# Mutational analysis of a minibinder against an FDX-ACB domain

The target was the FDX-ACB domain of the phenylalanine--tRNA ligase beta subunit from *Dehalococcoides mccartyi*.

Target sequence: NRFPSVERDLALVLDRSITNRQVTDIISEFDLVKNVELFDMYQGKQVAEDKKSLAYHLLFQSDTHTLKDADVDSVMNQILKRLNTETGAVLR

Starting binder sequence: MSEILRRIFEIFRTYSFDEALRRIARVHVEEIQKDILTPEDFFALQAVFYMYRYRVGKIDREEALDAIEYSAGYKSEYVYRVYRILLAKLN

Co-folded model of the target and the binder:
Amino acid sequence: NRFPSVERDLALVLDRSITNRQVTDIISEFDLVKNVELFDMYQGKQVAEDKKSLAYHLLFQSDTHTLKDADVDSVMNQILKRLNTETGAVLR
Amino acid sequence: MSEILRRIFEIFRTYSFDEALRRIARVHVEEIQKDILTPEDFFALQAVFYMYRYRVGKIDREEALDAIEYSAGYKSEYVYRVYRILLAKLN
């Protein structure tokens, strides 16, 4: 691929029952996301007792052009909306 | 004792403290991908991972201690042993 990639971190709070696979399956439906890597899972007093935090590195890349921050921000907002609707996840 | 706990203790026996933290932090990242981690294994790994983040300068002492003490609240002799190892190194 000829175009530069863009990395963003995404940290979520969600019910402890929601799996990494459920989240990554949703994120992977977005073609601009070329890689999703869980790098932290947290349970503790910074989140509610019945919740956990999952944090991801997301790698964005286009096959047709160089991405601008606005392009990535738009996809991030779509991802967050889908995650909220389907799993109840919210941005940490 | 689980396979993950056996690895944690073997790593602490084999390497210097900071090298052990780095190696166990890698185990934590690998294992959380799998959606099969037991609470005992999770809390042992989380305690070490947050000590690691403190030691490499990513979080402050208060944040590390909060995660470590929360993890030690899980009733397990093995998680308690991990906690004791970490506590000995907190300044």
């Amino acid at each position: 691929n000829r175009f530069p990639s863009v990395e963003r971190d995404l940290a979520l709070v969600l019910d402890r029952s929601i799996t990494n696979r459920q989240v990554t399956d949703i994120i992977s439906e977005f073609d601009l996301v070329k890689n999703v890597e869980l790098f932290d899972m947290y349970q503790g007093k910074q989140v509610a007792e019945d919740k956990k935090s999952l944090a991801y590195h997301l790698l964005f890349q286009s096959d047709t052009h160089t991405l601008k921050d606005a392009d990535v921000d738009s996809v991030m907002n779509q991802i967050l909306k889908r995650l909220n609707t389907e799993t109840g996840a919210v941005l940490r | 004792m689980s396979e993950i706990l056996r690895r944690i203790f073997e790593i602490f026996r084999t390497y210097s403290f900071d090298e052990a933290l780095r190696r166990i932090a890698r185990v934590h990242v690998e294992e959380i991908q799998k959606d099969i981690l037991t609470p005992e294994d999770f809390f042992a790994l989380q305690a070490v991972f947050y000590m690691y983040r403190y030691r490499v300068g990513k979080i402050d002492r208060e944040e590390a201690l909060d995660a470590i003490e929360y993890s030690a609240g899980y009733k397990s002799e093995y998680v308690y042993r991990v906690y004791r190892i970490l506590l000995a190194k907190l300044n």

All structures and effects on binding were predicted computationally rather than measured.

## Glu62Ser, Asp66Glu and Ile68Leu

In helix 4 of the starting binder, the initial reference, Asp66 formed a salt bridge with the target's Lys45; Glu62 and Ile68 had no lasting target contacts. For this mutant, predicted binding was lower, and the reference was kept. Glu66 still lay against Lys45 but traded the salt bridge for a hydrogen bond to the target's Gln46. That exchange may have been costly, although the mutations were not separated.

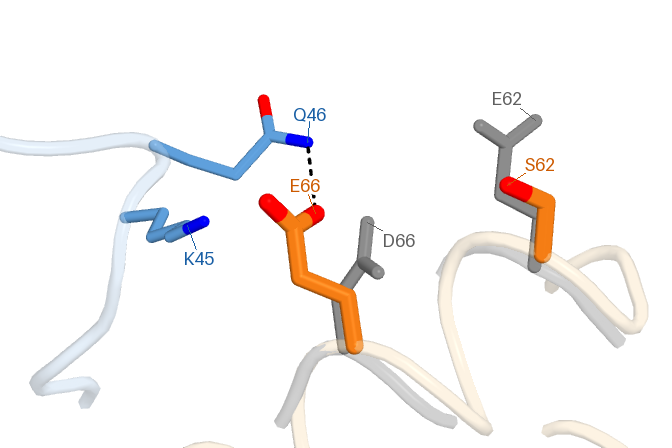
Asp66Glu and Glu62Ser, with old side chains in gray, new ones in orange and target residues Lys45 and Gln46 in blue. Throughout, dashed lines are the polar contacts of just the one model drawn; the text counts only contacts that most of the models share.

## Asp35Leu and Ala67Ile

The binder's loop residue Asp35 hydrogen-bonded to the target backbone at Asn20 and Arg21, while Ala67 grazed the target's Tyr42. Against the reference, the pair lowered predicted affinity sharply and was discarded. No reliable bound arrangement emerged. A leucine side chain cannot accept hydrogen bonds, so the loop may have lost its anchor; added bulk at position 67 could also have contributed.

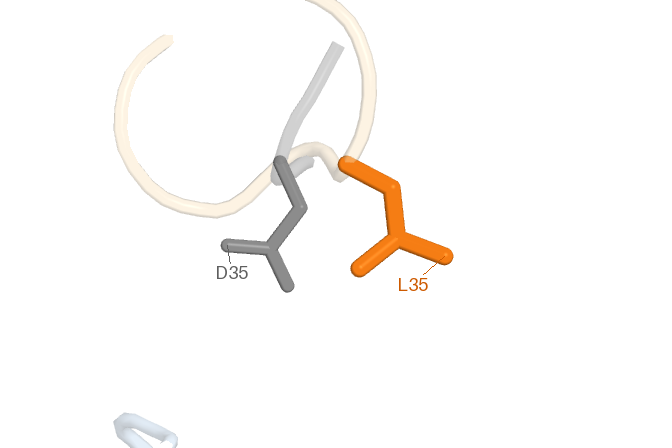
Asp35Leu, with the old binder superimposed on the new pose.

## His28Tyr, Pro39Glu and Glu63Leu

His28, in helix 2, only brushed the target's Asp40 and Met41. Glu63 grazed the target's Gln46, and Pro39 had no regular partner. As far as predicted binding went, the mutations were slightly beneficial, and this mutant became the reference. Tyr28 hydrogen-bonded to Asp40 and the Met41 backbone. Its longer reach plausibly explained the gain, since the other two residues added no contacts.

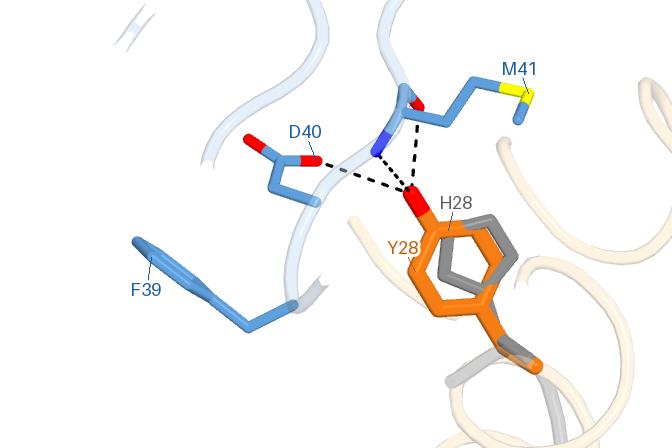
His28Tyr beside target residues Phe39, Asp40 and Met41.

## Ile32Tyr, Gln33Leu and Asp35Ser

Ile32 rested against the target's Leu38, Asp40 and Met41, Gln33 hydrogen-bonded to its Asn20 and Leu38, and Asp35 held its backbone. When evaluated, the mutations greatly hurt predicted binding and were dropped. Tyr32 reached the target's Lys52 and Leu54, but Leu33 and Ser35 kept none of the old hydrogen bonds, a loss that probably outweighed the new contacts.

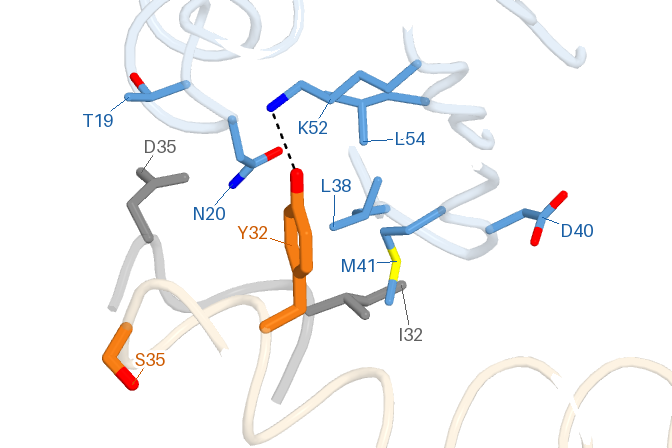
Ile32Tyr and Asp35Ser with target residues including Asn20, Leu38, Met41, Lys52 and Leu54.

## Tyr28Lys and Phe43Tyr

Tyr28 bonded to the target's Asp40 and Met41, and Phe43 lay against its Gln43. For this pair, predicted binding was roughly steady, and the reference stood. Lys28 formed a salt bridge with Asp40 and kept the Met41 backbone bond, while Tyr43 hydrogen-bonded to the target's Arg16 and Gln43. The binder's Arg53 lost its own bridge to Asp40, perhaps offsetting these gains.

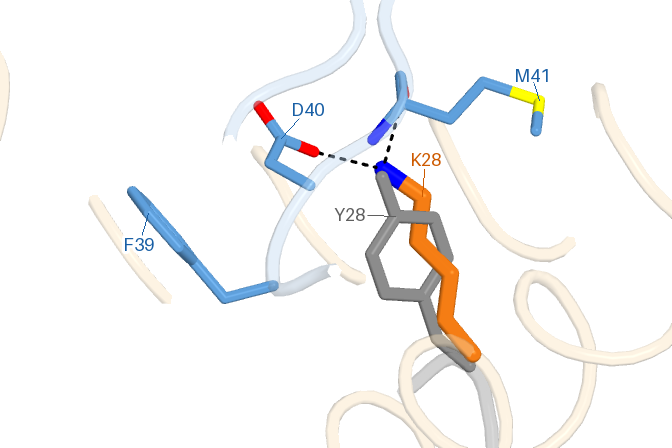
Tyr28Lys beside target residues Phe39, Asp40 and Met41.

## Gln33Asn, Asp35Thr and Phe42His

Gln33 and Asp35 bonded around the target's Asn20, while Phe42, in helix 3, covered its Met41 and Gln43. With the reference as baseline, the mutations lowered modelled affinity and were not retained. Asn33 and His42 bonded to the target backbone at Leu38 and Met41, respectively, but Thr35 disengaged. Short, neutral threonine was probably a poor substitute for a carboxylate.

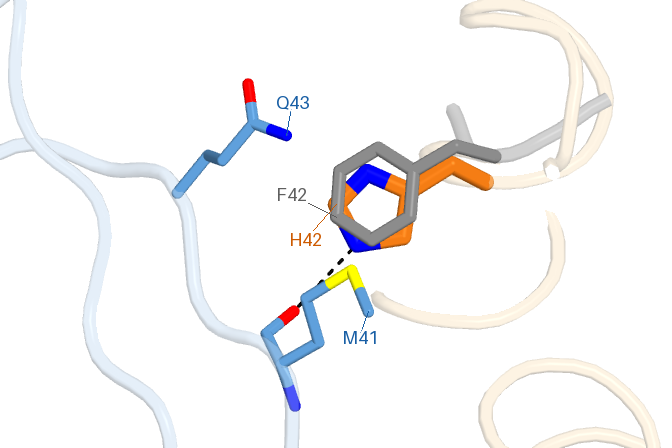
Phe42His beside target residues Met41 and Gln43.

## Ile36Asp, Phe49Tyr and Asp66Glu

Phe49 skimmed the target's Phe39 and Asp40, Asp66 now merely leaned on its Lys45, and Ile36 made no persistent contact. For computed binding, the combination was slightly beneficial, and it became the reference. The added hydroxyl of Tyr49 reached the Phe39 backbone, and Glu66 hydrogen-bonded to the target's Tyr42 and Lys45 backbone. Because Asp66Glu had also appeared in a poorer mutant, its value may have depended on context.

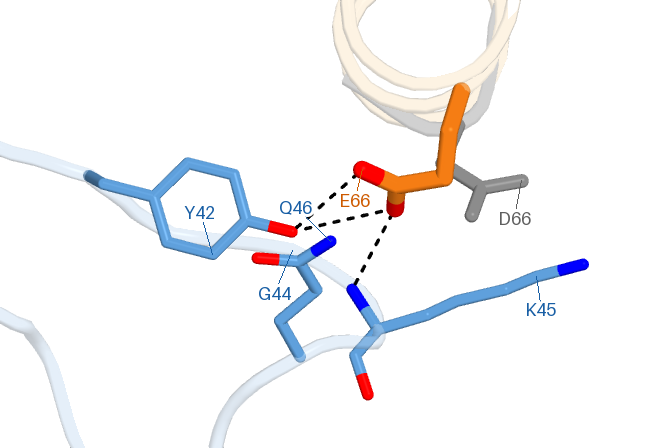
Asp66Glu with target residues Tyr42, Gly44, Lys45 and Gln46.

## Ala67Val, Ile68Leu and Tyr78Asn

Of these residues, only Ala67 approached the target, at Tyr42. On evaluation, the mutations neither clearly helped nor hurt predicted binding and were set aside. Val67 remained a marginal contact, suggesting room for a small increase in size, although Glu66 lost its bond to the target's Lys45 backbone.

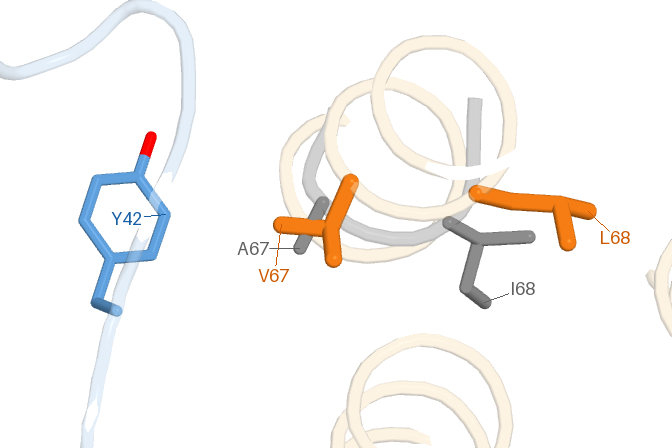
Ala67Val and Ile68Leu with the target's Tyr42.

## Ala47Met, Val48Ala and Tyr52His

None of these helix 3 residues consistently touched the target. For this mutant, expected binding was about level, so the reference remained. The replacements also stayed out of the interface, which probably explained the tolerance. A new hydrogen bond from Tyr70 to the target's Glu49 brought no evident benefit.

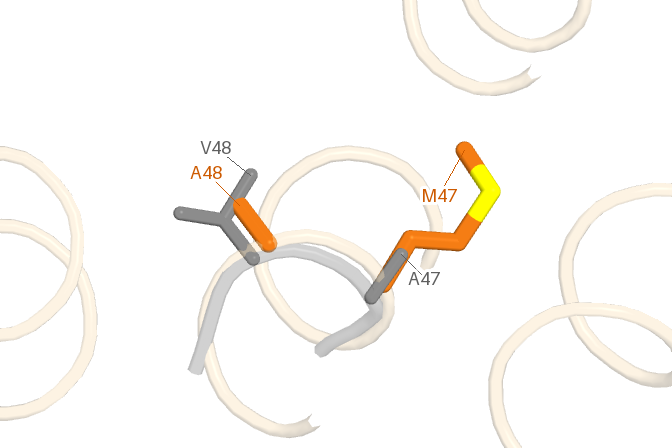
Ala47Met and Val48Ala in the binder.

## Arg53Asp and Tyr70Ser

Arg53 lightly contacted the target's Asp40 in this model, and Tyr70 lay across its Gln43 and Gly44. Relative to the reference, the pair lowered predicted affinity and was rejected. Ser70 bonded to the target's Lys45 backbone but lacked the ring's packing, and Asp53 made no lasting contact. Either the lost aromatic surface or repulsion near Asp40 could have been responsible.

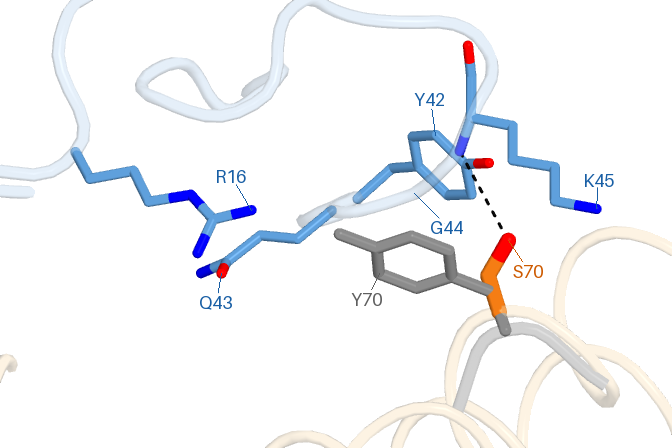
Tyr70Ser with target residues Arg16, Tyr42, Gln43, Gly44 and Lys45.

## Tyr28Ile, Phe43Thr and Gln46Thr

The binder's Tyr28 and Gln46 bonded to the target backbone at Met41 and Gln43, respectively, and Phe43 rested on Gln43. As far as modelled binding went, the mutations were severely detrimental and were abandoned. The binder could not be placed with confidence. The shorter, beta-branched replacements presumably failed to reach these partners.

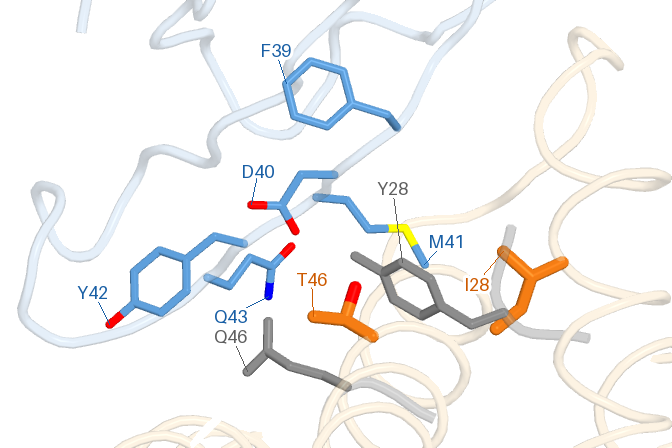
Gln46Thr and Tyr28Ile along target residues Phe39 to Gln43.

## Val29Leu and Tyr80Arg

Val29 just reached the target's Glu37 and Leu38, whereas Tyr80 lay outside the interface. Evaluation indicated that the pair helped predicted binding, and this mutant became the reference. Leu29 settled against the target's Phe39, while Arg80 found no partner. Hydrophobic packing by the longer leucine was the likelier cause, though it was not tested alone.

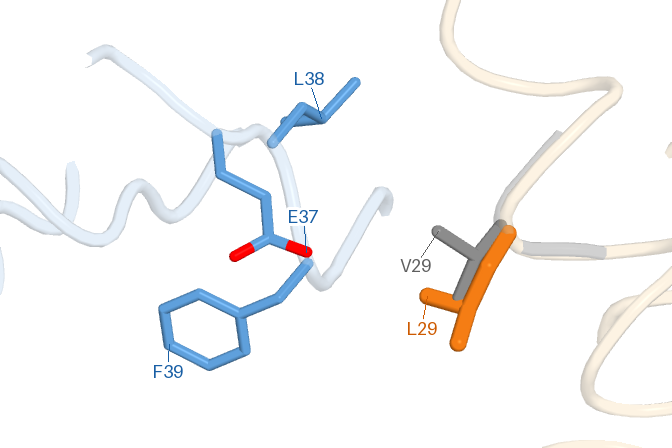
Val29Leu beside target residues Glu37, Leu38 and Phe39.

## Tyr15Asn, Val56Ile and Leu65Glu

These binder residues had no sustained target contacts. For this mutant, predicted binding was essentially unchanged, and the reference was retained. The new residues likewise stayed clear. Tyr28 lost its hydrogen bond to the target's Asp40, suggesting that this bond alone was dispensable.

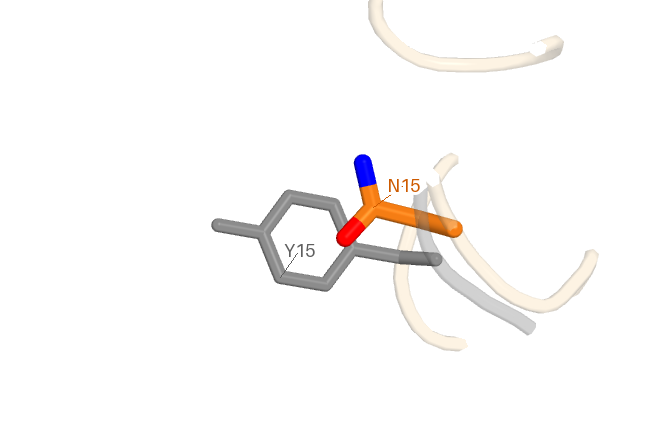
Tyr15Asn in the binder.

## Asp35Lys, Gln46Ser and Tyr50Trp

The binder's Asp35 and Gln46 held the target backbone, while Tyr50 bonded to the target's Asp40 and lay against its Tyr42. Compared with the reference, the mutations drastically lowered predicted affinity and were discarded. No dependable complex was obtained. Charge reversal, shortened reach and a bulkier ring lacking a hydroxyl could each have disrupted an anchor.

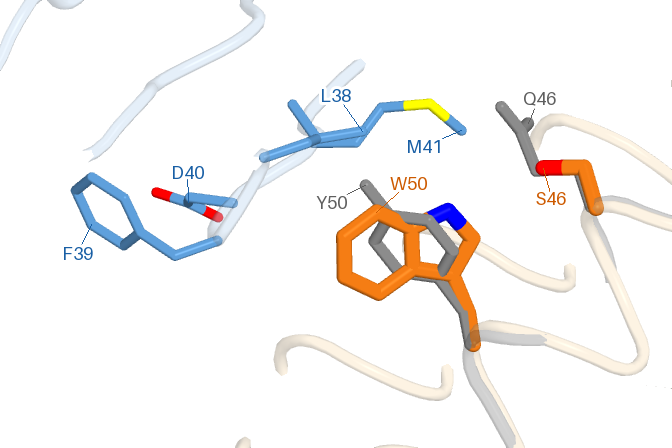
Tyr50Trp and Gln46Ser near target residues Leu38 to Met41, with the old binder superimposed on the new pose.

## Gln46Asn and Tyr49His

The binder's Gln46 and Tyr49 bonded to the target backbone at Gln43 and Phe39, respectively. In terms of predicted binding, the pair was detrimental and was not kept. Asn46 only grazed the target's Met41, and His49 bonded to its Asp40 instead. Both side chains were apparently too short to preserve the backbone bonds.

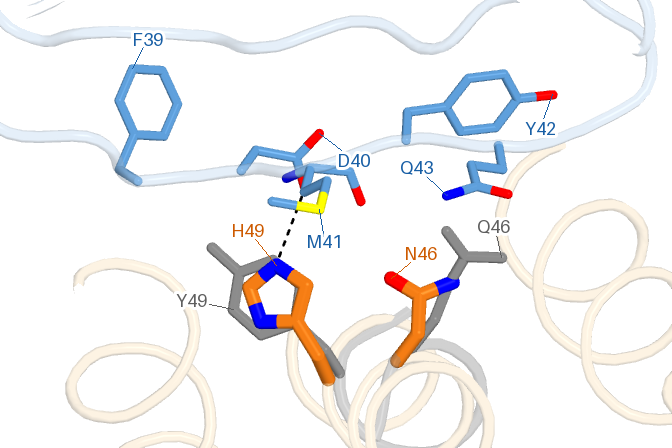
Tyr49His and Gln46Asn along target residues Phe39 to Gln43.

## Leu29Ile and Ala67Trp

Leu29 rested on the target's Phe39, and Ala67 scarcely reached its Tyr42. When binding was modelled, the pair hurt it greatly, and the reference stood. Ile29 kept its contact and Trp67 pressed against Tyr42, but the binder's Phe43 and Gln46 both lost hold of the target's Gln43. Since valine had been tolerated at position 67, the much larger indole may have displaced helix 3 from the target.

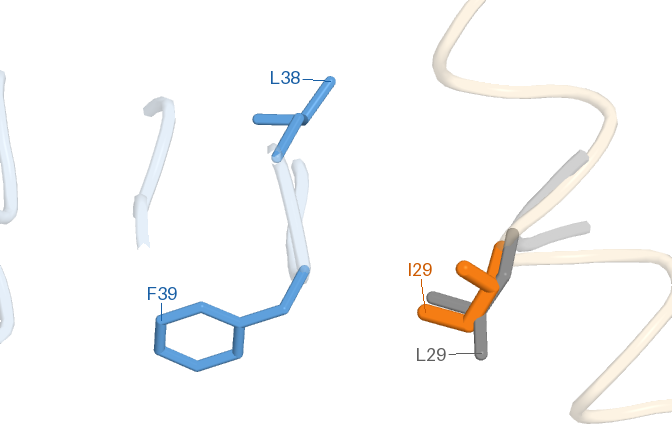
Leu29Ile beside target residues Leu38 and Phe39.

## The resulting design and the target's preferences

The best design combined His28Tyr, Val29Leu, Ile36Asp, Pro39Glu, Phe49Tyr, Glu63Leu, Asp66Glu and Tyr80Arg. It was predicted to bind far better than the starting binder, through a confidently modelled interface.

Final sequence: MSEILRRIFEIFRTYSFDEALRRIARVYLEEIQKDDLTEEDFFALQAVYYMYRYRVGKIDRELALEAIEYSAGYKSEYVRRVYRILLAKLN

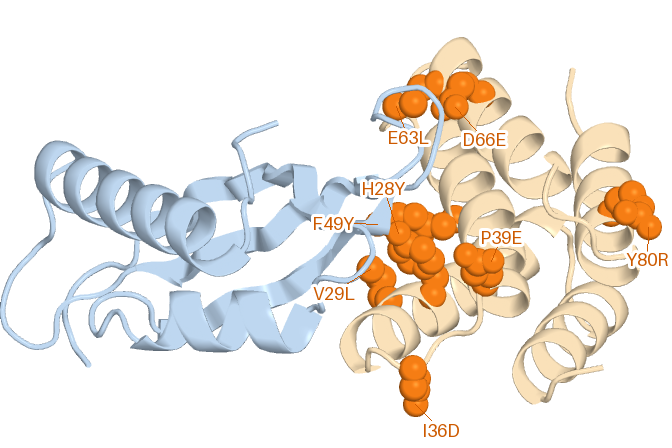
The final complex, with the target in pale blue, the binder in pale orange and mutated side chains as orange spheres.

The predictions favored polar side chains long enough to reach the target backbone from Leu38 to Lys45: tyrosine or lysine at binder position 28, together with Gln33, Gln46, Tyr49 and, depending on context, Glu66. Asp35 appeared to provide a second anchor at the target's Asn20 and Arg21, as every mutant that replaced it fared worse, although always alongside other mutations.

Around these bonds, the favored binder supplied aliphatic packing through Leu29 and Ile32 and aromatic packing through Phe42, Phe43 and Tyr70, while Tyr50 and the positive Arg53 complemented the target's Asp40. Positions outside the interface were mostly tolerant. The predictions argued against removing the carboxylate at binder position 35, shortening the side chains that reached the backbone, combining an acid at 53 with a small residue at 70, or placing a bulky residue at 67.